# Round-by-round substitutions in an antibody Fv against a Staphylococcus aureus PLP-dependent enzyme

The target is an aminotransferase class I/II-fold pyridoxal phosphate-dependent enzyme from Staphylococcus aureus, possibly shown here as a single domain.

Target sequence: MPPIHGKNIATRILNDESLLRTWREELDDMKKSLNEKRELLFSKMNDYEIPKDIIGFYNQKGMFVVLNITREQIKKLRTKYSIYILDNGRVSISTITGNNIDYICNGIKNVLKNR

Starting Fv (H: heavy chain, L: light chain, each numbered sequentially): VH: DVQLQESGPSLVKPSQTLSLTCSVTGDSVTSYRYSWIRKFPGNRLEYMGYVSSKGETYYNPSLKSRISITRDTSKNQYYLDLNSVTTEDTATYYCANLVKNYWGQGTLVTVSA VL: DIVLTQSPATLSVTPGNSVSLSCRASQSVRLLLHWYQQKSHESPRLLIKYASTRLSGIPSRFRGRGRGTRFRLSINSVETEDFGMYFCQQVRQRPRTFGGGTKLEIK

Predicted structure:
């Protein structure tokens, strides 16, 4: 039995454990960032007094929130405000920043006012 | 242009009610929440409370039993009433819309006998 | 209430030099922290929202950074117009609270 086998196995285990630790740290950082962006969105929506029922659904695993707005309102967001969300109302949390959040919330408030 | 202007007495006696008016021009007082903030001698700032677009109020718990914020949408004004003042209520009072970053110039109210 | 501790209380600087102001929160406020400037006899002026986002018209020499409980406002190459009070404000929890301020004054 060659003694090199033991060293190679130990090296692989150490490398795997180091990779696992790095991966877990990066995942935790991503979860933190998504949570902070979600709180930014909800805080700013509250500032604009957008009704809470406009937030239709999200989950802890999802990287998006679904807005309870009509397809016509989504179309207005796209055409009038250049705010691009999916026809089912999905907004990716990762795209929200301090730079765009006021613009996004103002657009949402305006299409809710319509008439 | 949006403009906020505080008005009211600059001197109030202890135990009386401090009453201030904020006149809003260029925006509706019902468009967003409007707030009162005060700055004490020594530069400490305190968030006092707000009236929402729907007329609902929030008051800082430190002031809850003494503070009232109201509005008159026909005059486009909102108001601060602070009851039972003491000399510790001497401050510069600001009306503000912190969502849109509109501030009044501030008005100094002195509470003394 | 979330307590914000600003340091130093006073910072003396010669124009042209750079400074950094500190704001520490008693608990995490995530990114929900704003920076205000207030000059004598003026209303507070919002400089930075959400820790790092400059408002339109704010010079690029102002830079905010931080998250959670530790935040800094940097001013590169201070100009004479920058002297005054600087306040941080957290907006994560009610009541919204302000730091005690840092006075930036000419050396």
């Amino acid at each position: 039995m060659p003694p090199i086998h033991g060293k190679n196995i130990a090296t692989r285990i150490l490398n795997d454990e180091s990779l696992l630790r790095t991966w877990r740290e990066e995942l935790d950082d991503m979860k933190k960032s998504l949570n902070e962006k979600r709180e930014l969105l909800f805080s700013k929506m509250n500032d604009y007094e957008i009704p809470k029922d406009i937030i239709g659904f999200y989950n802890q695993k999802g990287m998006f929130v679904v807005l309870n707005i009509t397809r016509e309102q989504i179309k207005k967001l796209r055409t009038k405000y250049s705010i691009y969300i999916l026809d089912n109302g999905r907004v990716s949390i990762s795209t929200i920043t301090g730079n765009n959040i006021d613009y996004i919330c103002n657009g949402i408030k305006n299409v809710l006012k319509n008439r | 242009d949006v403009q906020l202007q505080e008005s009211g007495p600059s001197l109030v006696k202890p135990s009386q009610t401090l009453s201030l008016t904020c006149s809003v021009t260029g925006d509706s007082v019902t468009s967003y929440r409007y707030s009162w903030i005060r700055k004490f001698p020594g530069n400490r700032l305190e968030y006092m409370g707000y009236v929402s677009s729907k007329g609902e109020t929030y008051y800082n718990p430190s002031l809850k039993s003494r503070i009232s914020i109201t509005r008159d949408t026909s005059k486009n004004q909102y108001y601060l009433d602070l009851n039972s003042v003491t000399t510790e209520d001497t401050a510069t009072y600001y009306c503000a819309n912190l969502v849109k970053n509109y501030w009044g110039q501030g008005t100094l109210v002195t509470v003394s006998a | 209430d979330i307590v914000l501790t600003q340091s130093p209380a006073t910072l003396s600087v010669t124009p042209g030099n750079s400074v950094s102001l500190s704001c520490r929160a008693s608990q995490s406020v995530r990114l929900l922290l704003h920076w205000y400037q207030q000059k004598s006899h003026e209303s507070p002026r919002l400089l930075i929202k959400y820790a790092s986002t400059r408002l339109s018209g704010i010079p690029s020499r102002f830079r905010g950074r931080g998250r959670g409980t530790r935040f800094r406002l940097s001013i590169n190459s201070v100009e004479t117009e920058d002297f005054g009070m600087y306040f941080c404000q957290q907006v994560r929890q009610r009541p919204r609270t302000f730091g005690g301020g840092t006075k930036l004054e000419i050396k």

Every structure and every outcome described here was computed; nothing was measured.

## 1. L:L31Y with L:L32F

This round put two aromatic side chains into CDR-L1, replacing neighbouring leucines. The pair scored below the parent sequence in the prediction, so both leucines stayed. Neither the parent nor the variant gave a modelled complex reliable enough to assign contacts, so the structures don't explain the result. Because the substitutions were made together, neither can be blamed alone.

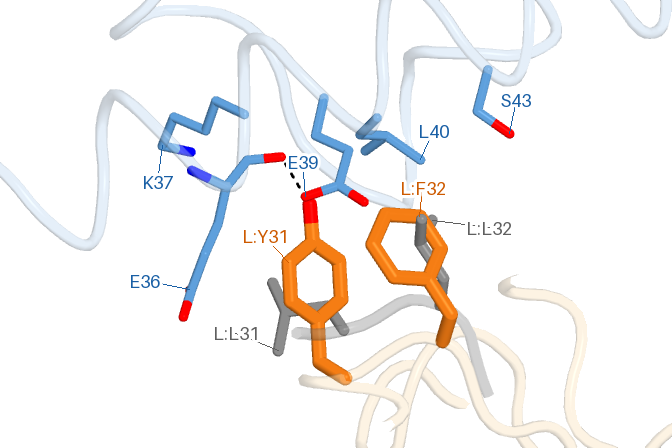
Close-up of L:L31Y and L:L32F, with the old side chains gray, the new ones orange, and target residues Glu36, Lys37, Glu39, Leu40 and Ser43 blue. Throughout, dashed lines are the polar contacts of just the one model drawn; the text counts only contacts that most of the models share.

## 2. H:S52K with H:S53Y

Here two small, polar serines in CDR-H2 became a long, positively charged lysine and a bulky aromatic tyrosine. Predicted affinity was lower, and the parent sequence was kept with both serines. Again, neither model placed the antibody dependably on the target, so no contact can be held responsible. The two changes also remain unseparated.

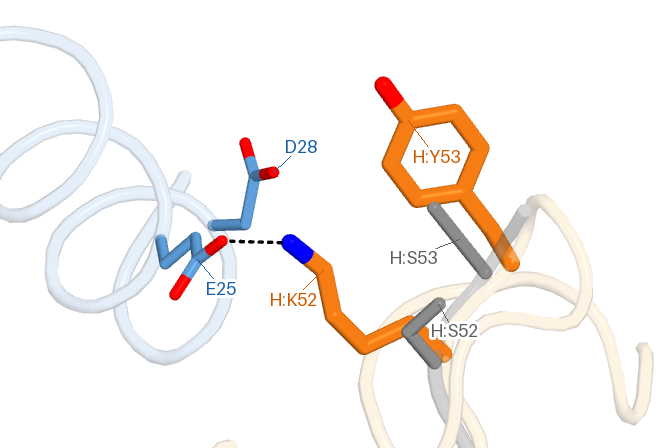
Close-up of H:S52K and H:S53Y, with the old binder laid onto the new pose and target residues Glu25 and Asp28 shown.

## 3. H:V29I with L:R96K

H:V29I lengthened a hydrophobic side chain in CDR-H1, while L:R96K exchanged one positively charged residue for another in CDR-L3. Together they came out ahead in the prediction and became the new parent sequence. The model could now be read: L:Lys96 formed a salt bridge with the target's Asp47, whereas H:Ile29 had no lasting contact with the target. The salt bridge probably helped, but arginine is positively charged too, so charge alone doesn't explain the gain. The pair was not split.

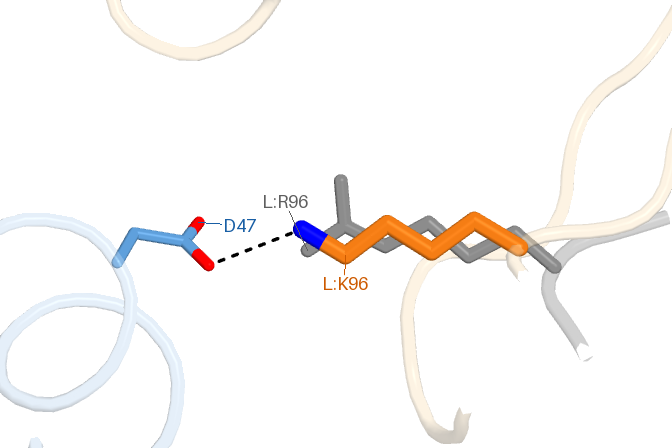
Close-up of L:R96K, with target residue Asp47 shown.

## 4. L:K96Y

This substitution replaced the new CDR-L3 lysine with tyrosine, which is aromatic and uncharged. It was predicted to be harmful, so L:Lys96 stayed. In the parent sequence that lysine paired with the target's Asp47; with tyrosine, the model no longer gave a trustworthy placement. The likely reason is that tyrosine has no positive charge to offer the aspartate.

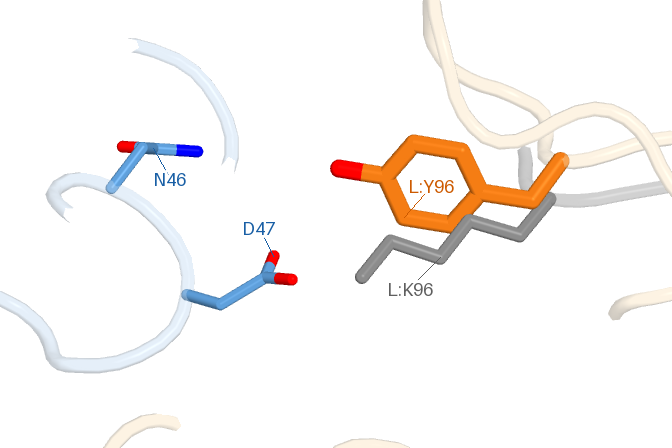
Close-up of L:K96Y, with target residues Asn46 and Asp47 shown.

## 5. H:S52E

A CDR-H2 serine was changed to glutamate, adding a negative charge. The variant scored below the parent sequence, and H:Ser52 was retained. The serine had only grazed the target's Glu49, and no reliable contacts could be read for the glutamate. Repulsion between two acidic side chains may have contributed. Lysine at this position had also ranked lower, although it was tested alongside H:S53Y.

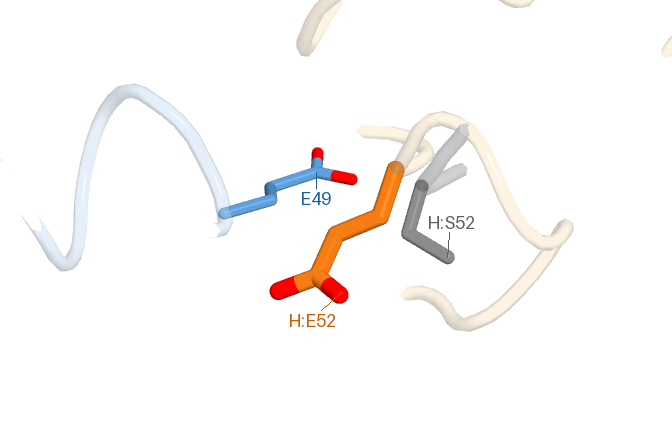
Close-up of H:S52E, with target residue Glu49 shown.

## 6. H:S53T

Next door in CDR-H2, serine became threonine, which keeps the hydroxyl and adds a methyl group. Predicted affinity was higher, and H:Thr53 was carried forward. Both residues hydrogen-bonded to the target's Glu49, through the backbone and through a further hydrogen bond. Threonine also rested against Glu49, so the extra methyl probably improved the fit without costing any polar contact.

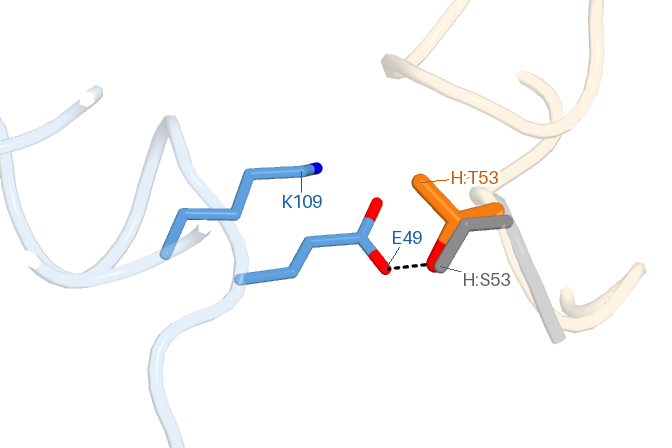
Close-up of H:S53T, with target residues Glu49 and Lys109 shown.

## 7. L:L32F with L:K49R

This pair placed phenylalanine in CDR-L1 and swapped lysine for arginine at a framework position. It came out behind the parent sequence in the prediction, so neither change was kept. L:Phe32 covered the same target residues as L:Leu32 had: Glu39, Leu40 and Ser43. L:Arg49 preserved the salt bridge with the target's Asp102 but sat close to Lys44, another positive charge.

Elsewhere, L:Thr53 lost its packing against the target's Asn99, and the salt bridges from L:Arg92 to Glu39 and from L:Lys96 to Asp47 disappeared. Those losses may account for the lower rank, though the model can't say which substitution caused them.

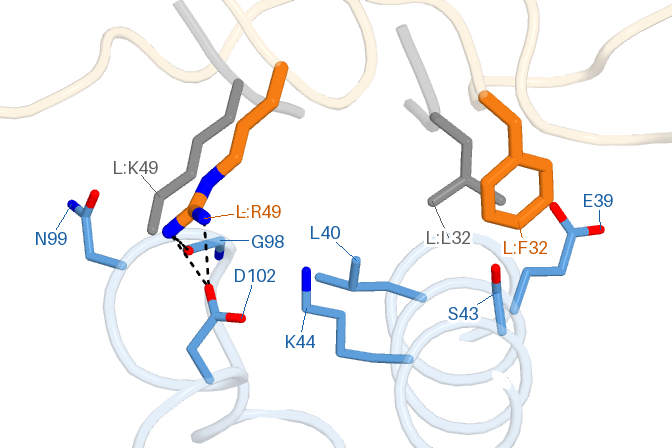
Close-up of L:L32F and L:K49R, with target residues Glu39, Leu40, Ser43, Lys44, Gly98, Asn99 and Asp102 shown.

## 8. L:R30F with L:L32Y

Two CDR-L1 residues became aromatic: a charged arginine and a hydrophobic leucine. Predicted affinity was far lower, and both original residues were retained. L:Arg30 had lain against the target's Glu36 and Glu39 and formed a salt bridge with Glu39, while L:Leu32 had packed against Glu39, Leu40 and Ser43. None of this could be read dependably in the variant. Losing a positive charge beside two glutamates may have hurt, but the pair doesn't show how much each change mattered.

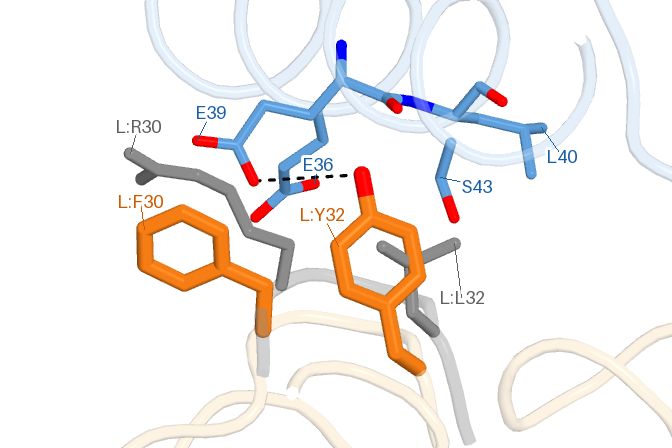
Close-up of L:R30F and L:L32Y, with target residues Glu36, Glu39, Leu40 and Ser43 shown.

## 9. L:L31D

A hydrophobic leucine in CDR-L1 was replaced by a negatively charged aspartate. This single substitution was predicted to be very harmful, and L:Leu31 stayed. The leucine had rested against the target's Glu36; the aspartate variant gave no reliable interface. An acidic side chain facing an acidic residue probably introduced repulsion while removing hydrophobic packing.

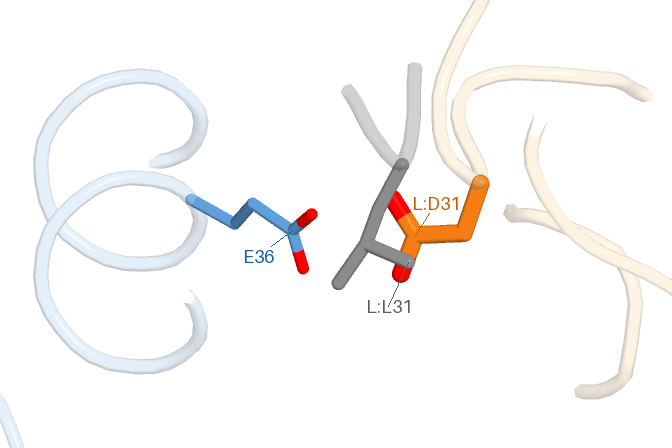
Close-up of L:L31D, with target residue Glu36 shown.

## 10. L:R92W

In CDR-L3, a positively charged arginine became a large, uncharged tryptophan. The prediction placed it about level with the parent sequence, so the substitution looked harmless but was not adopted. L:Arg92 had packed against the target's Glu39 and formed a salt bridge with it; L:Trp92 made only slight contact there. L:Arg30 also lost its packing on Glu36, and L:Arg67 moved near the similarly charged Lys32. These contacts would suggest a loss, so they don't explain the near tie.

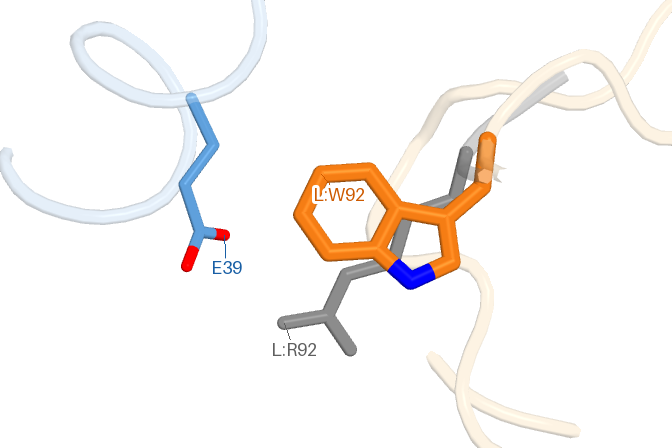
Close-up of L:R92W, with target residue Glu39 shown.

## 11. H:R33H

This round shortened a CDR-H1 side chain, from arginine to histidine. The variant scored far below the parent sequence, and H:Arg33 was kept. The arginine had formed salt bridges with the target's Asp47 and Glu49, packed against Glu49, and hydrogen-bonded to the backbone of Asn46. With histidine, no dependable interface remained. Histidine is smaller and less reliably charged, so it probably could not replace that set of contacts.

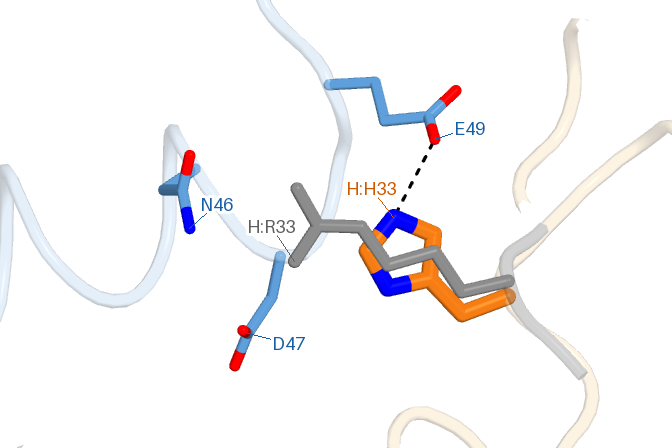
Close-up of H:R33H, with target residues Asn46, Asp47 and Glu49 shown.

## 12. L:Y50H with L:V91I

Tyrosine became histidine in CDR-L2, and valine gained a little hydrophobic bulk as isoleucine in CDR-L3. The pair came out ahead in the prediction, and both changes entered the parent sequence. L:His50 kept the packing on the target's Leu40, Lys44 and Gly98 and the hydrogen bond to Lys44. It lost contact with Ile101 and the hydrogen bond to Asp102, but gained one to the backbone of Gly98.

L:Ile91 extended a slight contact with Ser43 to Lys44 and Asp47. Its larger side chain may have helped, but the gain can't be divided between the two.

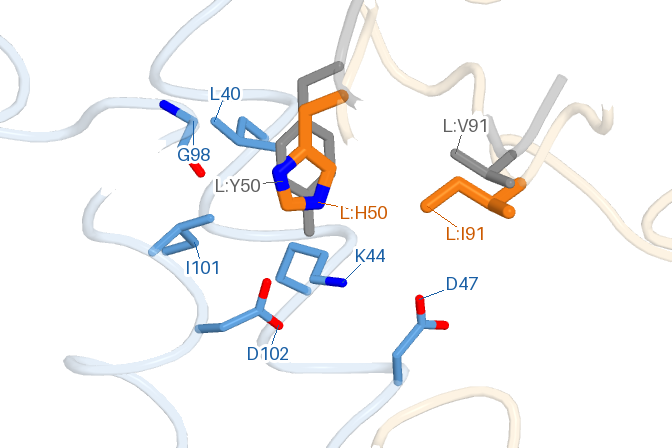
Close-up of L:Y50H and L:V91I, with target residues Leu40, Lys44, Asp47, Gly98, Ile101 and Asp102 shown.

## 13. H:K54Y

In CDR-H2, a positively charged lysine was replaced by an uncharged aromatic tyrosine. Predicted affinity dropped far below that of the parent sequence, and H:Lys54 remained. Both side chains made the same slight contact with the target's Glu49, so the listed contacts don't explain such a large fall. Losing a positive charge near an acidic residue is one possible factor.

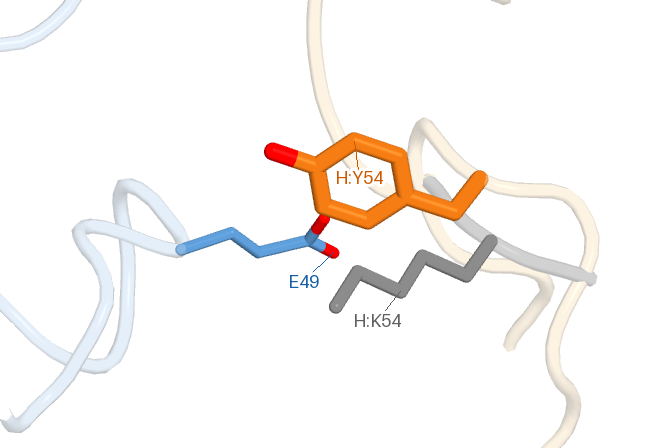
Close-up of H:K54Y, with target residue Glu49 shown.

## 14. L:H50Y with L:R92K

This round returned tyrosine to CDR-L2 and exchanged arginine for lysine in CDR-L3. The combination scored below the parent sequence, so L:His50 and L:Arg92 stayed. L:Tyr50 recovered its contacts with the target's Ile101 and Asp102 but gave up the hydrogen bond to the Gly98 backbone. L:Arg92 had only skimmed Glu39, and L:Lys92 had no steady target contact. The result agrees with round 12 in favoring histidine at L:50, but both tests were pairs, so this is suggestive only.

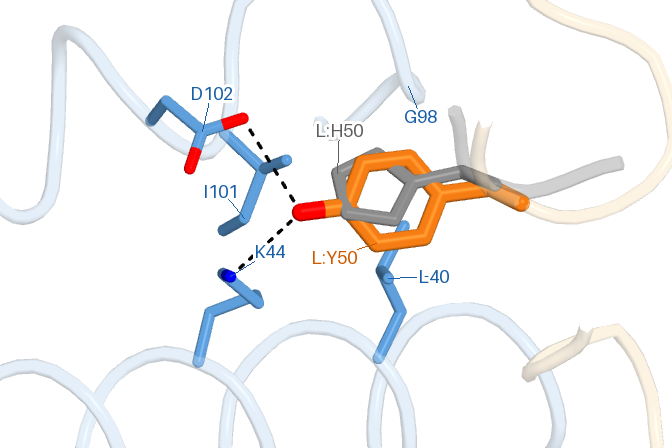
Close-up of L:H50Y, with target residues Leu40, Lys44, Gly98, Ile101 and Asp102 shown.

## 15. L:R30G

A long, charged arginine in CDR-L1 was cut back to glycine, which has no side chain. The substitution was predicted to be helpful, and L:Gly30 joined the parent sequence. L:Arg30 had packed against the target's Glu39, while glycine made only slight contact with it. The direct contacts therefore don't explain the gain; they show only that this arginine was dispensable in the prediction.

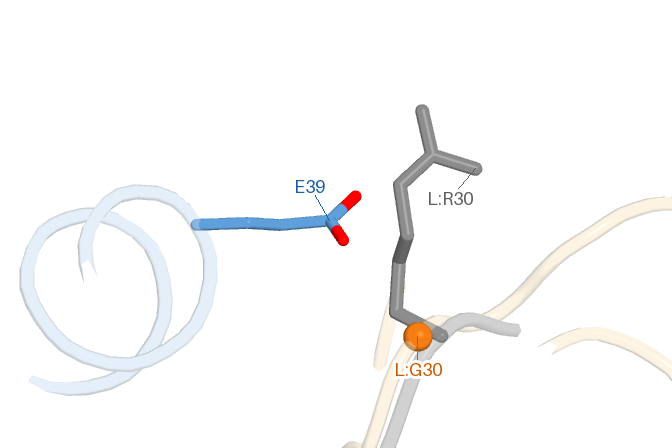
Close-up of L:R30G, with target residue Glu39 shown.

## The best design and what this target wants

The round 15 design ranked best overall, with a predicted affinity far above that of the starting Fv. It carries H:V29I, H:S53T, L:R30G, L:Y50H, L:V91I and L:R96K.

Final Fv: VH: DVQLQESGPSLVKPSQTLSLTCSVTGDSITSYRYSWIRKFPGNRLEYMGYVSTKGETYYNPSLKSRISITRDTSKNQYYLDLNSVTTEDTATYYCANLVKNYWGQGTLVTVSA VL: DIVLTQSPATLSVTPGNSVSLSCRASQSVGLLLHWYQQKSHESPRLLIKHASTRLSGIPSRFRGRGRGTRFRLSINSVETEDFGMYFCQQIRQRPKTFGGGTKLEIK

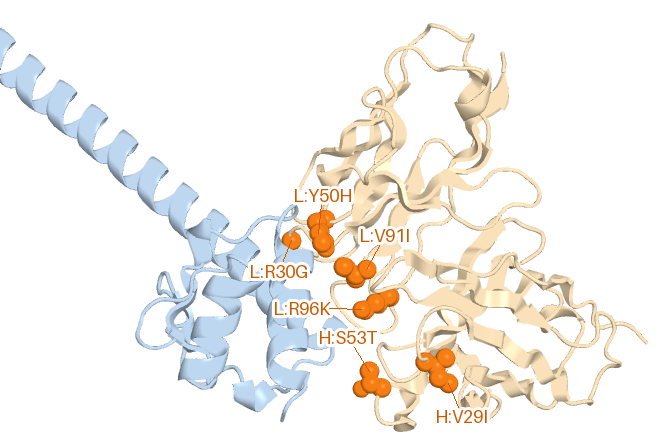
The whole final complex, with the target pale blue, the binder pale orange, and the side chains that differ from the start shown as orange spheres.

The predictions favor positive charge opposite the target's acidic patches. H:Arg33 is the clearest case, reaching Asp47 and Glu49, and histidine there was predicted to be very harmful. L:Lys96 also pairs with Asp47, and tyrosine was a poor substitute. L:Lys49 bridges to Asp102, L:Arg67 to Glu36, and L:Arg92 to Glu39. Still, positive charge isn't needed everywhere: tryptophan at L:92 ranked about level, and glycine at L:30 ranked higher than arginine.

Beside these charges, the predictions favor compact side chains. Threonine suits H:53, where it hydrogen-bonds to and packs against Glu49. Leucines suit L:31 and L:32, beside Glu36, Glu39, Leu40 and Ser43, although the aromatic replacements were tested only in pairs. Histidine looks preferable to tyrosine at L:50, with the same caution.

What the predictions advise against is acidic side chains at L:31 and H:52, near the target's own glutamates, and tyrosine at H:54, even though its modelled contact hardly changed.